The surface that this binder covers on Galectin a, from Aplysina lactuca, is made mostly of beta strands, some from the beginning of the chain and others from near its end, with short loops alongside. It mixes nonpolar side chains with polar and charged ones.

The target sequence: DHIDLEFDVGQCIQASYTAPTAGRTSVNIVASDGTVVLHVDYRKHSGGKPSTGKPWNQILIINSKLGGSWGTEEKVHDVETTIVYNDYTGCKQDADFSIELNQKDIATYAYRTPVNTVSRVEFGNSGNDAVLRKLCVVYPAPSK

The starting design, a minibinder of 65 residues: EKIYSLDEKKVVKEFKKLPEKVKKKIEIEFEKDENGNVIKIKLRGPVEIEVDENGNITIAVEELQ

In silico complex, binder last:
């Protein structure tokens, strides 16, 4: 027995967490049946300079897990973060999620399954001591 | 590894604690099944639902300008 939260166009999931120096952090939007409708995973690669001469140690991986299986990853390379905190915002739009990190539009992500409710929102981390400061569902004021 | 989850049942509990003046600033609707069990919550208005590292839920209603 669980309760779903309505998740309509214009509503957002927000997370603020300490910027990891290594490893990964993720924010998941999960449906009641365990489907991960949106998985946004920020990864901090250890050391090294990419072959292009551009720092490539910060990547955002976006995916969904349907029927127990992960789909094809979408990758956004060279995602800059602050040295202290990452502020993630994922908002529902008509056909896709908009994904912002630190007030920058990073990606849009087409729905791979209908998203009408949220059963839970998760923050996770691996390979670091990242600390969650804020995890919330934001319901903006009505426009009128 | 640490996982923090927003628990919808705790959200309902915390929401019921809000003062009536605060509740008037937001729209809340409960959808129930045939047996009267709440199965969906519709929430609109200037509100944030936050969870801390211990799983405590806080509901913040922004003041309208």
């Amino acid at each position: 027995d669980h309760i779903d939260l309505e998740f309509d166009v214009g509503q957002c999931i927000q997370a603020s967490y300490t910027a990891p120096t290594a490893g990964r952090t993720s924010v998941n939007i999960v449906a009641s049946d365990g489907t991960v409708v949106l998985h946004v995973d920020y990864r901090k690669h250890s050391g090294g300079k990419p072959s292009t001469g551009k720092p490539w140690n910060q990547i955002l991986i976006i995916n969904s897990k349907l029927g127990g299986s992960w789909g094809t990853e979408e990758k956004v390379h060279d995602v800059e973060t602050t040295i202290v905190y990452n502020d993630y915002t994922g908002c529902k739009q008509d056909a896709d999620f908009s994904i912002e990190l630190n007030q920058k539009d990073i990606a849009t992500y087409a729905y791979r399954t209908p998203v009408n409710t949220v059963s839970r929102v998760e923050f996770g981390n691996s390979g670091n001591d990242a600390v969650l400061r804020k995890l919330c569902v934001v319901y903006p004021a009505p426009s009128k | 590894e640490k996982i923090y989850s927003l628990d919808e049942k705790k959200v309902v509990k915390e929401f019921k604690k809000l003062p009536e003046k605060v509740k008037k600033k937001i729209e809340i609707e409960f959808e129930k099944d045939e047996n009267g069990n709440v199965i969906k919550i519709k929430l609109r208005g200037p509100v944030e639902i936050e969870v801390d590292e211990n799983g405590n839920i806080t509901i913040a209603v922004e003041e309208l300008q």

Everything said here about structures and binding comes from computational prediction, with nothing measured. Each step makes one or more swaps in the parent, the best design so far. The starting design cannot be placed reliably on the target.

## Step 1: Strands 1 and 3

What happens when the binder takes K2->F in strand 1 and I41->P in strand 3? Predicted binding is weaker. Neither design settles into a trustworthy position, so contacts cannot explain why. Proline lacks the backbone NH used in strand pairing and may disturb strand 3, but the effects of the swaps cannot be separated.

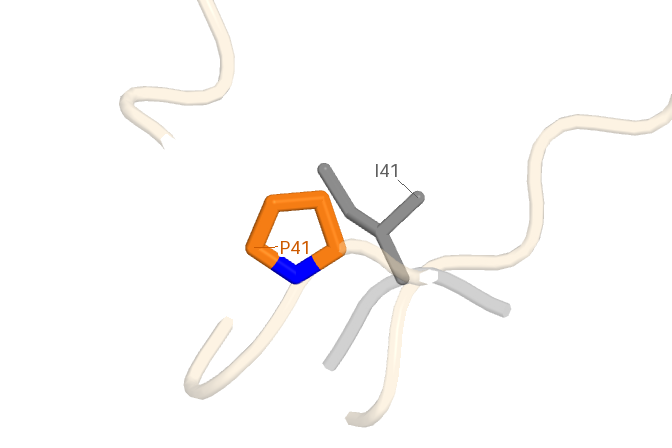
I41->P, with the old binder laid onto the new pose, the old side chain gray and the new one orange; target residues, blue in close-ups, are too distant to appear here. These views use one predicted model apiece and draw its polar contacts as dashes; the text goes by what most predictions agree on, which may be fewer bonds.

## Step 2: Threonine in helix 1

How does the binder fare with E8->T alone? It is predicted to bind far better and becomes the parent. The binder now has a well-defined position, with its T8 hydrogen bonding to the backbone of target I3 and resting against target I3 and L5. Threonine offers both a hydroxyl and a methyl group, which probably suits this nonpolar patch better than a long, charged glutamate.

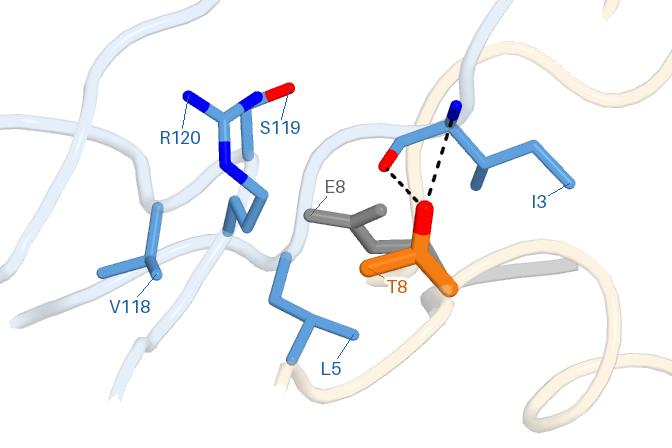
E8->T beside target I3, L5 and S119.

## Step 3: Position 39

Does I39->T in binder strand 3 make a difference? The swap is predicted to be harmless but brings no gain, so the parent stays. Either residue forms a backbone hydrogen bond with target D4, which suggests that the side chain matters little here.

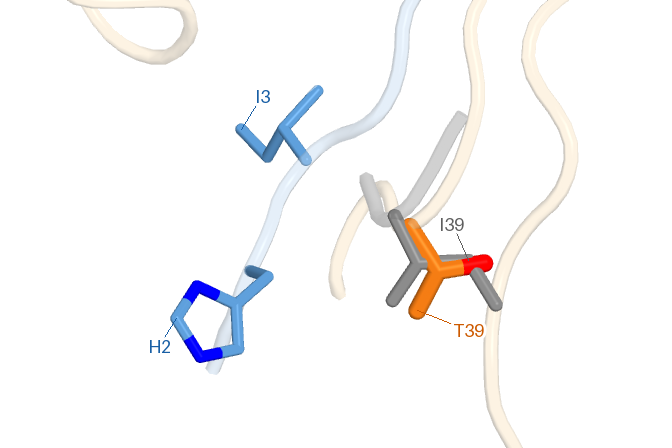
I39->T near target H2 and I3.

## Step 4: Smaller residues in strand 4

What do E48->T and V51->A do together? The modelled interaction gets stronger, and both are carried forward. Binder position 48 trades a salt bridge with target K134 and contact with target V138 for contact with target C136. Binder A51 keeps the backbone bond to target L135 but loses valine's packing there. Smaller side chains may let the strands lie together more comfortably, though neither swap can be credited alone.

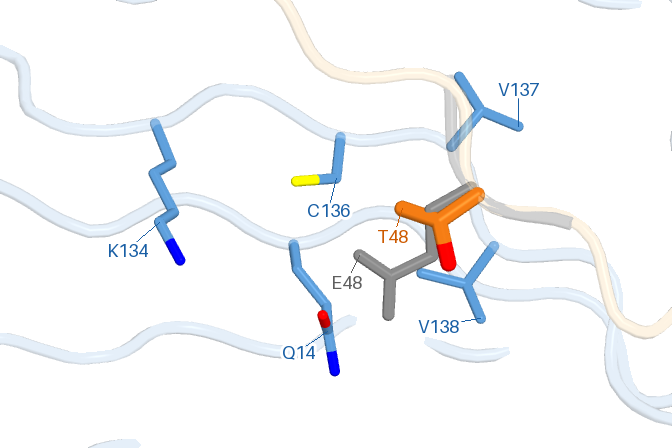
E48->T with target K134, C136 and V138.

## Step 5: The loop before strand 4

What follows from G45->V in the binder? Predicted binding is much weaker. The glycine only grazes target Y139 through P142, and valine grazes just Y139. New contacts appear elsewhere, but binder K9 loses its salt bridge with target D1. Glycine may allow a turn that branched valine resists, shifting the binder more widely.

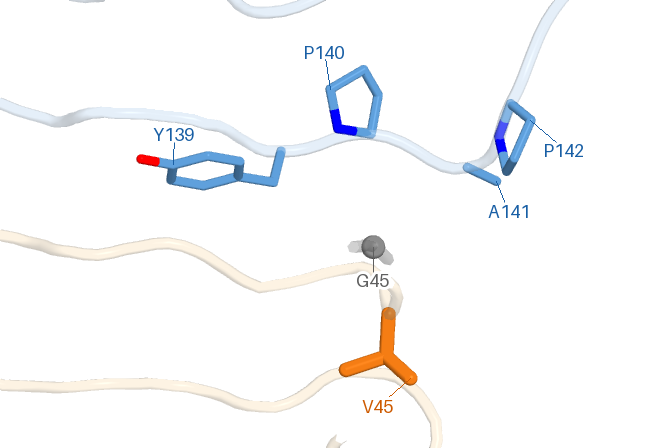
G45->V next to target Y139, P140, A141 and P142.

## Step 6: Larger residues in strand 4

How about V47->I with E50->Y? Predicted binding is about the same, and the parent is retained. Binder I47 preserves the backbone bond to target Y139, while binder Y50 lies against target K134 and C136 as glutamate did. Despite some shifts elsewhere, the new residues appear to do the same jobs as the old.

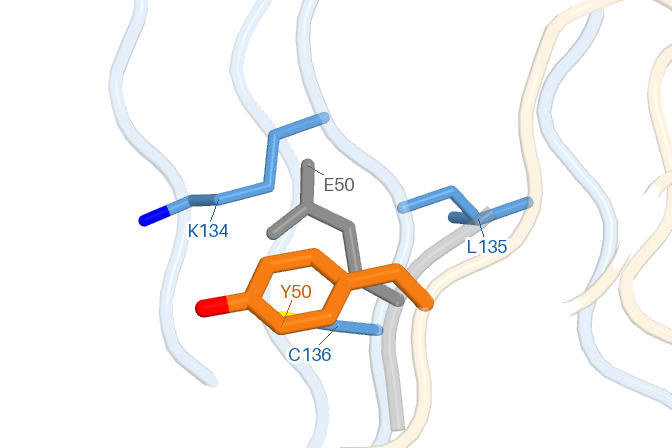
E50->Y alongside target K134, L135 and C136.

## Step 7: Rings in the loops

Where do L6->F and G45->H leave the binder? It is predicted to bind far worse. Binder F6 touches target L135 and V137 but lacks leucine's backbone bond to target V121. Binder H45, like valine before it, only brushes target Y139, and the salt bridge to target D1 again disappears. Losing glycine could be enough to explain this, so the cost of phenylalanine is uncertain.

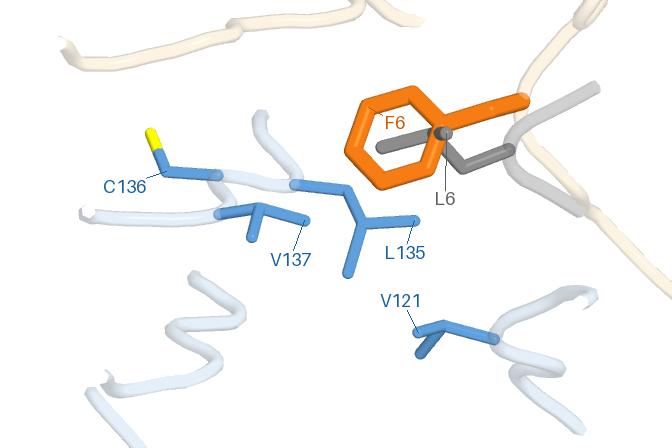
L6->F among target V121, L135 and V137.

## Step 8: Positions 1, 9 and 47

What is the effect of E1->D, K9->S and V47->W? The combination is expected to reduce affinity. Binder D1 gains hydrogen bonds to target S126 and G127, and binder W47 adds packing against target Y139. However, binder S9 gives up lysine's salt bridge and hydrogen bond with target D1, and binder T8 stops packing against target I3. The losses along the helix may outweigh the gains.

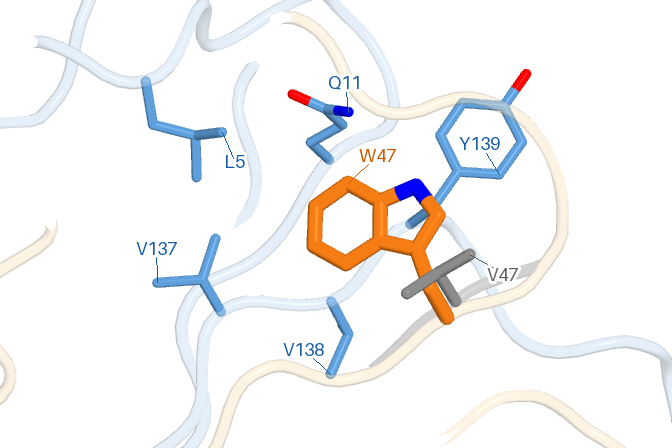
V47->W with target L5, Q11 and Y139.

## Step 9: Positions 1, 47 and 50

How do E1->M, V47->S and E50->Y play out? The modelled interaction gets weaker. The binder's first residue moves from target S126 to N125. Its S47 keeps the backbone bond to target Y139, and its Y50 touches target C136 but leaves K134. Since tyrosine is tolerated in step 6, suspicion falls on the other swaps, perhaps because serine favors strands less than valine does.

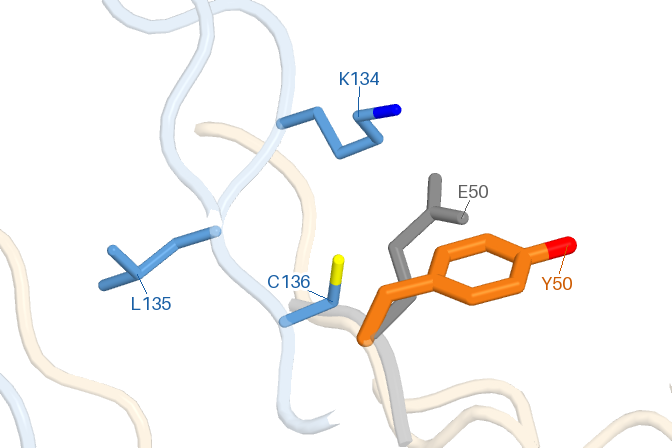
E50->Y near target K134, L135 and C136.

## Step 10: Positions 1, 6 and 38

What comes of E1->L, L6->G and V38->T? They are predicted to be very harmful, and the binder can no longer be positioned with confidence. In the parent, these residues touch target S126, L135 and I3 respectively, and binder L6 also bonds to the backbone of target V121. Glycine may loosen that anchor, although the other swaps could share the blame.

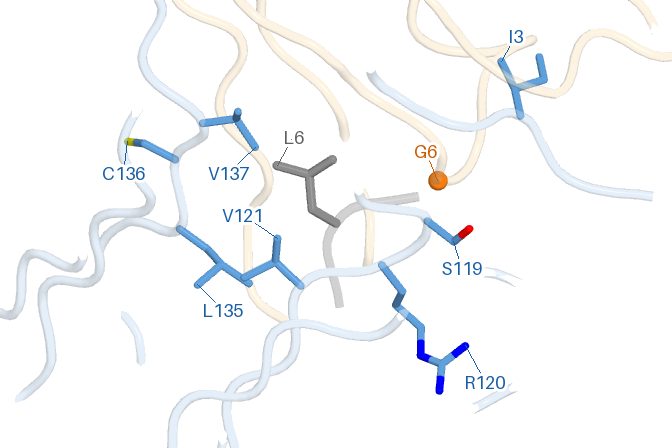
L6->G, with the variant laid onto the parent's pose, near target I3, V121 and L135.

## Step 11: Positions 8, 43 and 46

Which way do T8->Y, L43->I and P46->F move the design? It is predicted to bind worse. Binder Y8 still covers target I3 and L5 and reaches S119, but threonine's hydrogen bond is gone, probably because tyrosine holds its hydroxyl too far out. Binder I43 stays against target Y139, while binder position 46 shifts from target A141 to P140. The missing bond is one plausible cause.

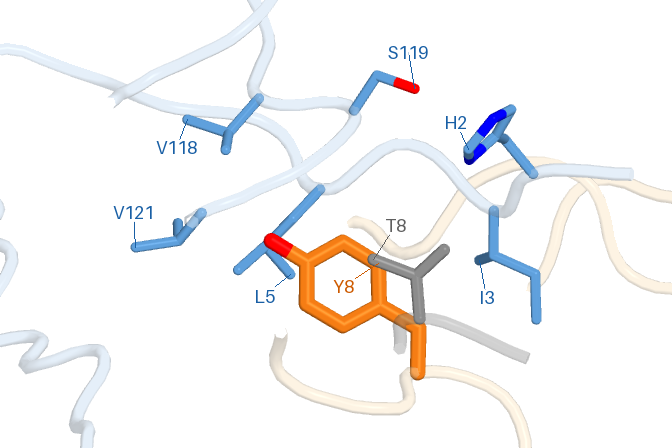
T8->Y beside target I3, L5 and S119.

## Step 12: Across three strands

What if the binder takes Y4->F, K40->L and D52->Y? Predicted binding is much stronger, and this design becomes the parent. Binder F4 keeps its backbone bond to target F123, while its packing moves from target F123 and L132 to L132 and L135. Binder L40 reaches target L5 and T117 as well as D4, which lysine already touched.

Binder Y52 lies against target K134, where aspartate only skimmed target L132 and R133, and binder E50 gains a salt bridge with that lysine. Each swap makes a side chain less polar, so better burial is a reasonable explanation, but the credit belongs to the group.

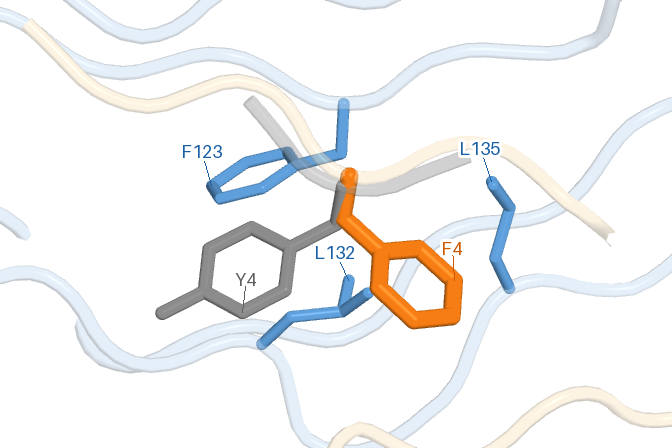
Y4->F with target F123, L132 and L135.

## Step 13: Positions 1 and 48

How does the new parent respond to E1->T and T48->V? The modelled interaction gets far weaker. Binder T1 has only a glancing contact with target N125 and S126, and binder V48 touches target C136 and V138 just as threonine does. Binder L40 slips off target T117, but these modest changes do not readily explain so large a drop.

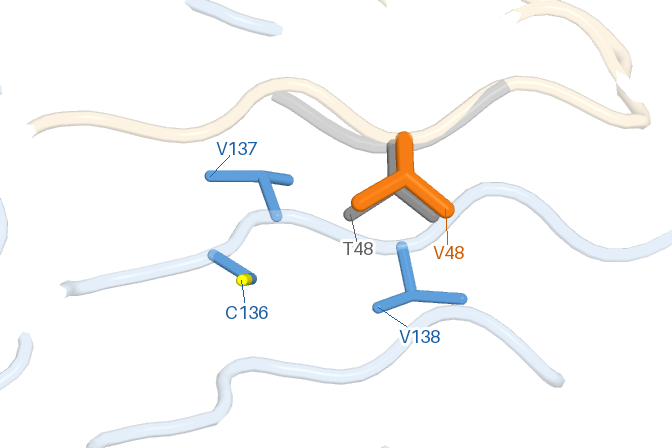
T48->V facing target C136, V137 and V138.

## Step 14: Positions 3, 49 and 52

What about I3->M, I49->L and Y52->F in the binder? Together they are expected to reduce affinity sharply. Binder M3 adds target F123 to its contact with E122, binder L49 adds packing against target L5 and V137, and binder F52 remains on target K134. Meanwhile, binder L40 leaves target T117 and binder L64 leaves target A141. Extra local packing may come at the expense of the overall fit.

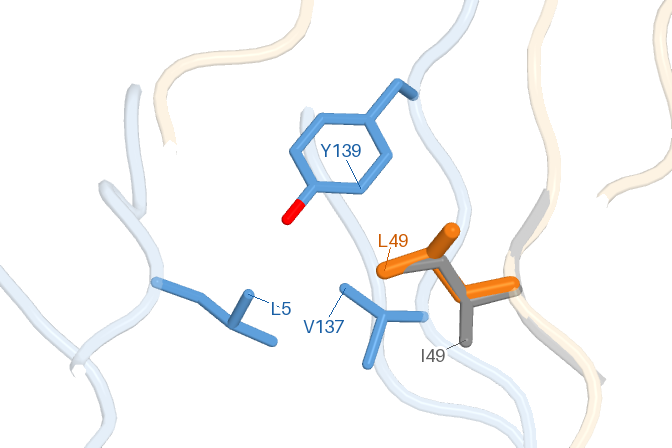
I49->L among target L5, V137 and Y139.

## Step 15: Around strand 4

What do P46->I and E53->K bring? The design is predicted to bind much worse. Binder I46 touches target A141 as proline does, and binder position 53 stays at the fringe, near target V131 and L132. Binder L40 and L64 again lose target T117 and A141. Proline's rigidity may matter, but so may the charge reversal, and the contacts do not settle it.

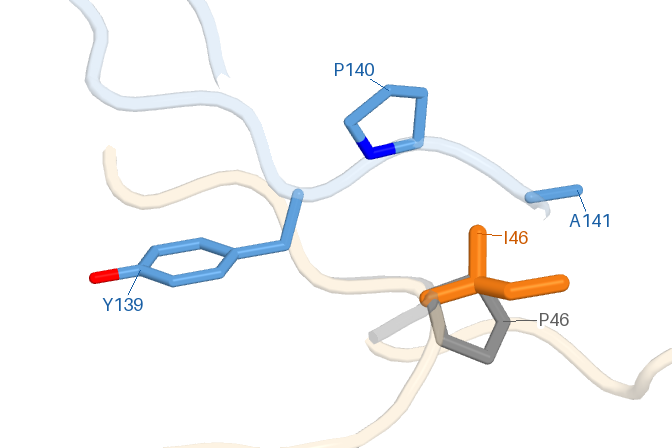
P46->I next to target Y139, P140 and A141.

## Step 16: Position 39 again

How does I39->T behave in the current parent? Predicted binding is essentially unchanged, and the swap is not kept. The backbone bond to target D4 persists. Binder L64 loses contact with target A141 here too, so that loss alone is unlikely to explain steps 14 and 15.

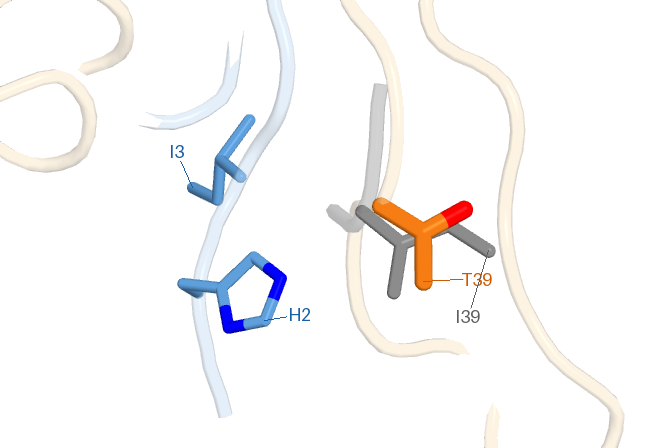
I39->T beside target H2 and I3.

## Step 17: Positions 40 and 46

What results from pairing L40->S with P46->I? Predicted binding is far weaker. Binder S40 still touches target D4 but no longer reaches L5 or T117. Binder I46 drifts from target A141, and binder I49 loses its packing against target Y139. Serine seems too small to replace leucine, though P46->I also features in the large decline of step 15.

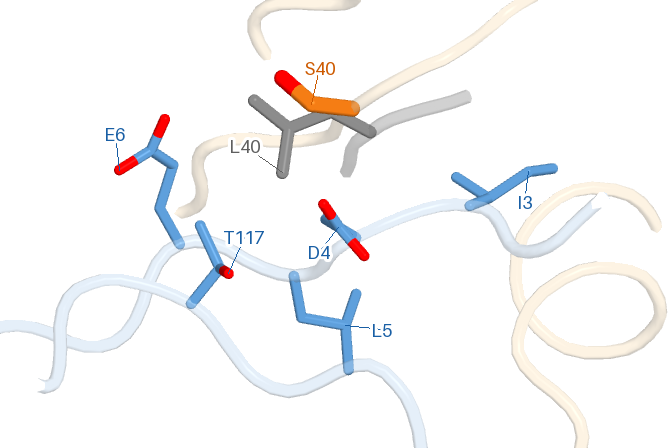
L40->S with target D4, L5 and T117.

## What this surface asks of a binder

The best design comes from step 12 and carries E8->T, E48->T, V51->A, Y4->F, K40->L and D52->Y. It has a confidently modelled interface and is predicted to bind far better than the start.

Its sequence: EKIFSLDTKKVVKEFKKLPEKVKKKIEIEFEKDENGNVILIKLRGPVTIEAYENGNITIAVEELQ

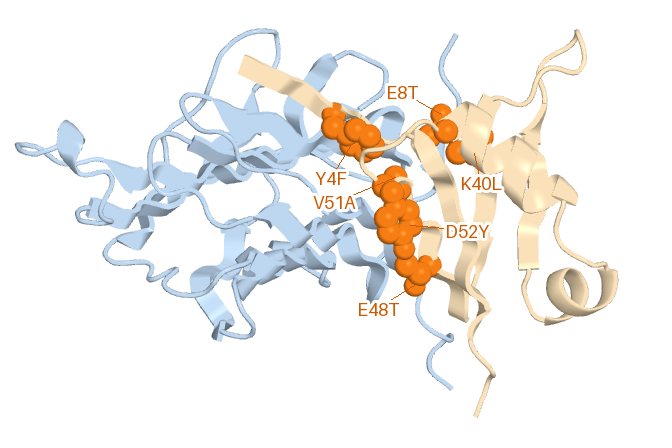
The whole final complex, with the target pale blue, the binder pale orange and the side chains that differ from the start as orange spheres.

The predictions favor a binder that pairs its backbone with the target's strands. Binder K2, F4 and L6 bond to target N125, F123 and V121. Binder I39 and I41 run along target D4 and E6, and binder V47, I49 and A51 follow target Y139, V137 and L135.

Among side chains, the clearest preference is for threonine at binder position 8, where it can bond to the backbone of target I3 while touching target I3 and L5. Phenylalanine at binder position 4, leucine at 40 and tyrosine at 52 are favored as a set, as are the compact T48 and A51. Charged binder residues sit opposite complementary partners, R44 with target E6 and E50 with target K134. Binder position 39 accepts either isoleucine or threonine.

The predictions argue most directly against a bulky replacement for binder G45. With less certainty, because these swaps come in groups, they also discourage replacing binder L6 or P46, enlarging T8, shrinking L40 or putting proline into strand 3. Added contacts are no guarantee of stronger predicted binding, so each swap needs to be judged by what happens across the whole interface.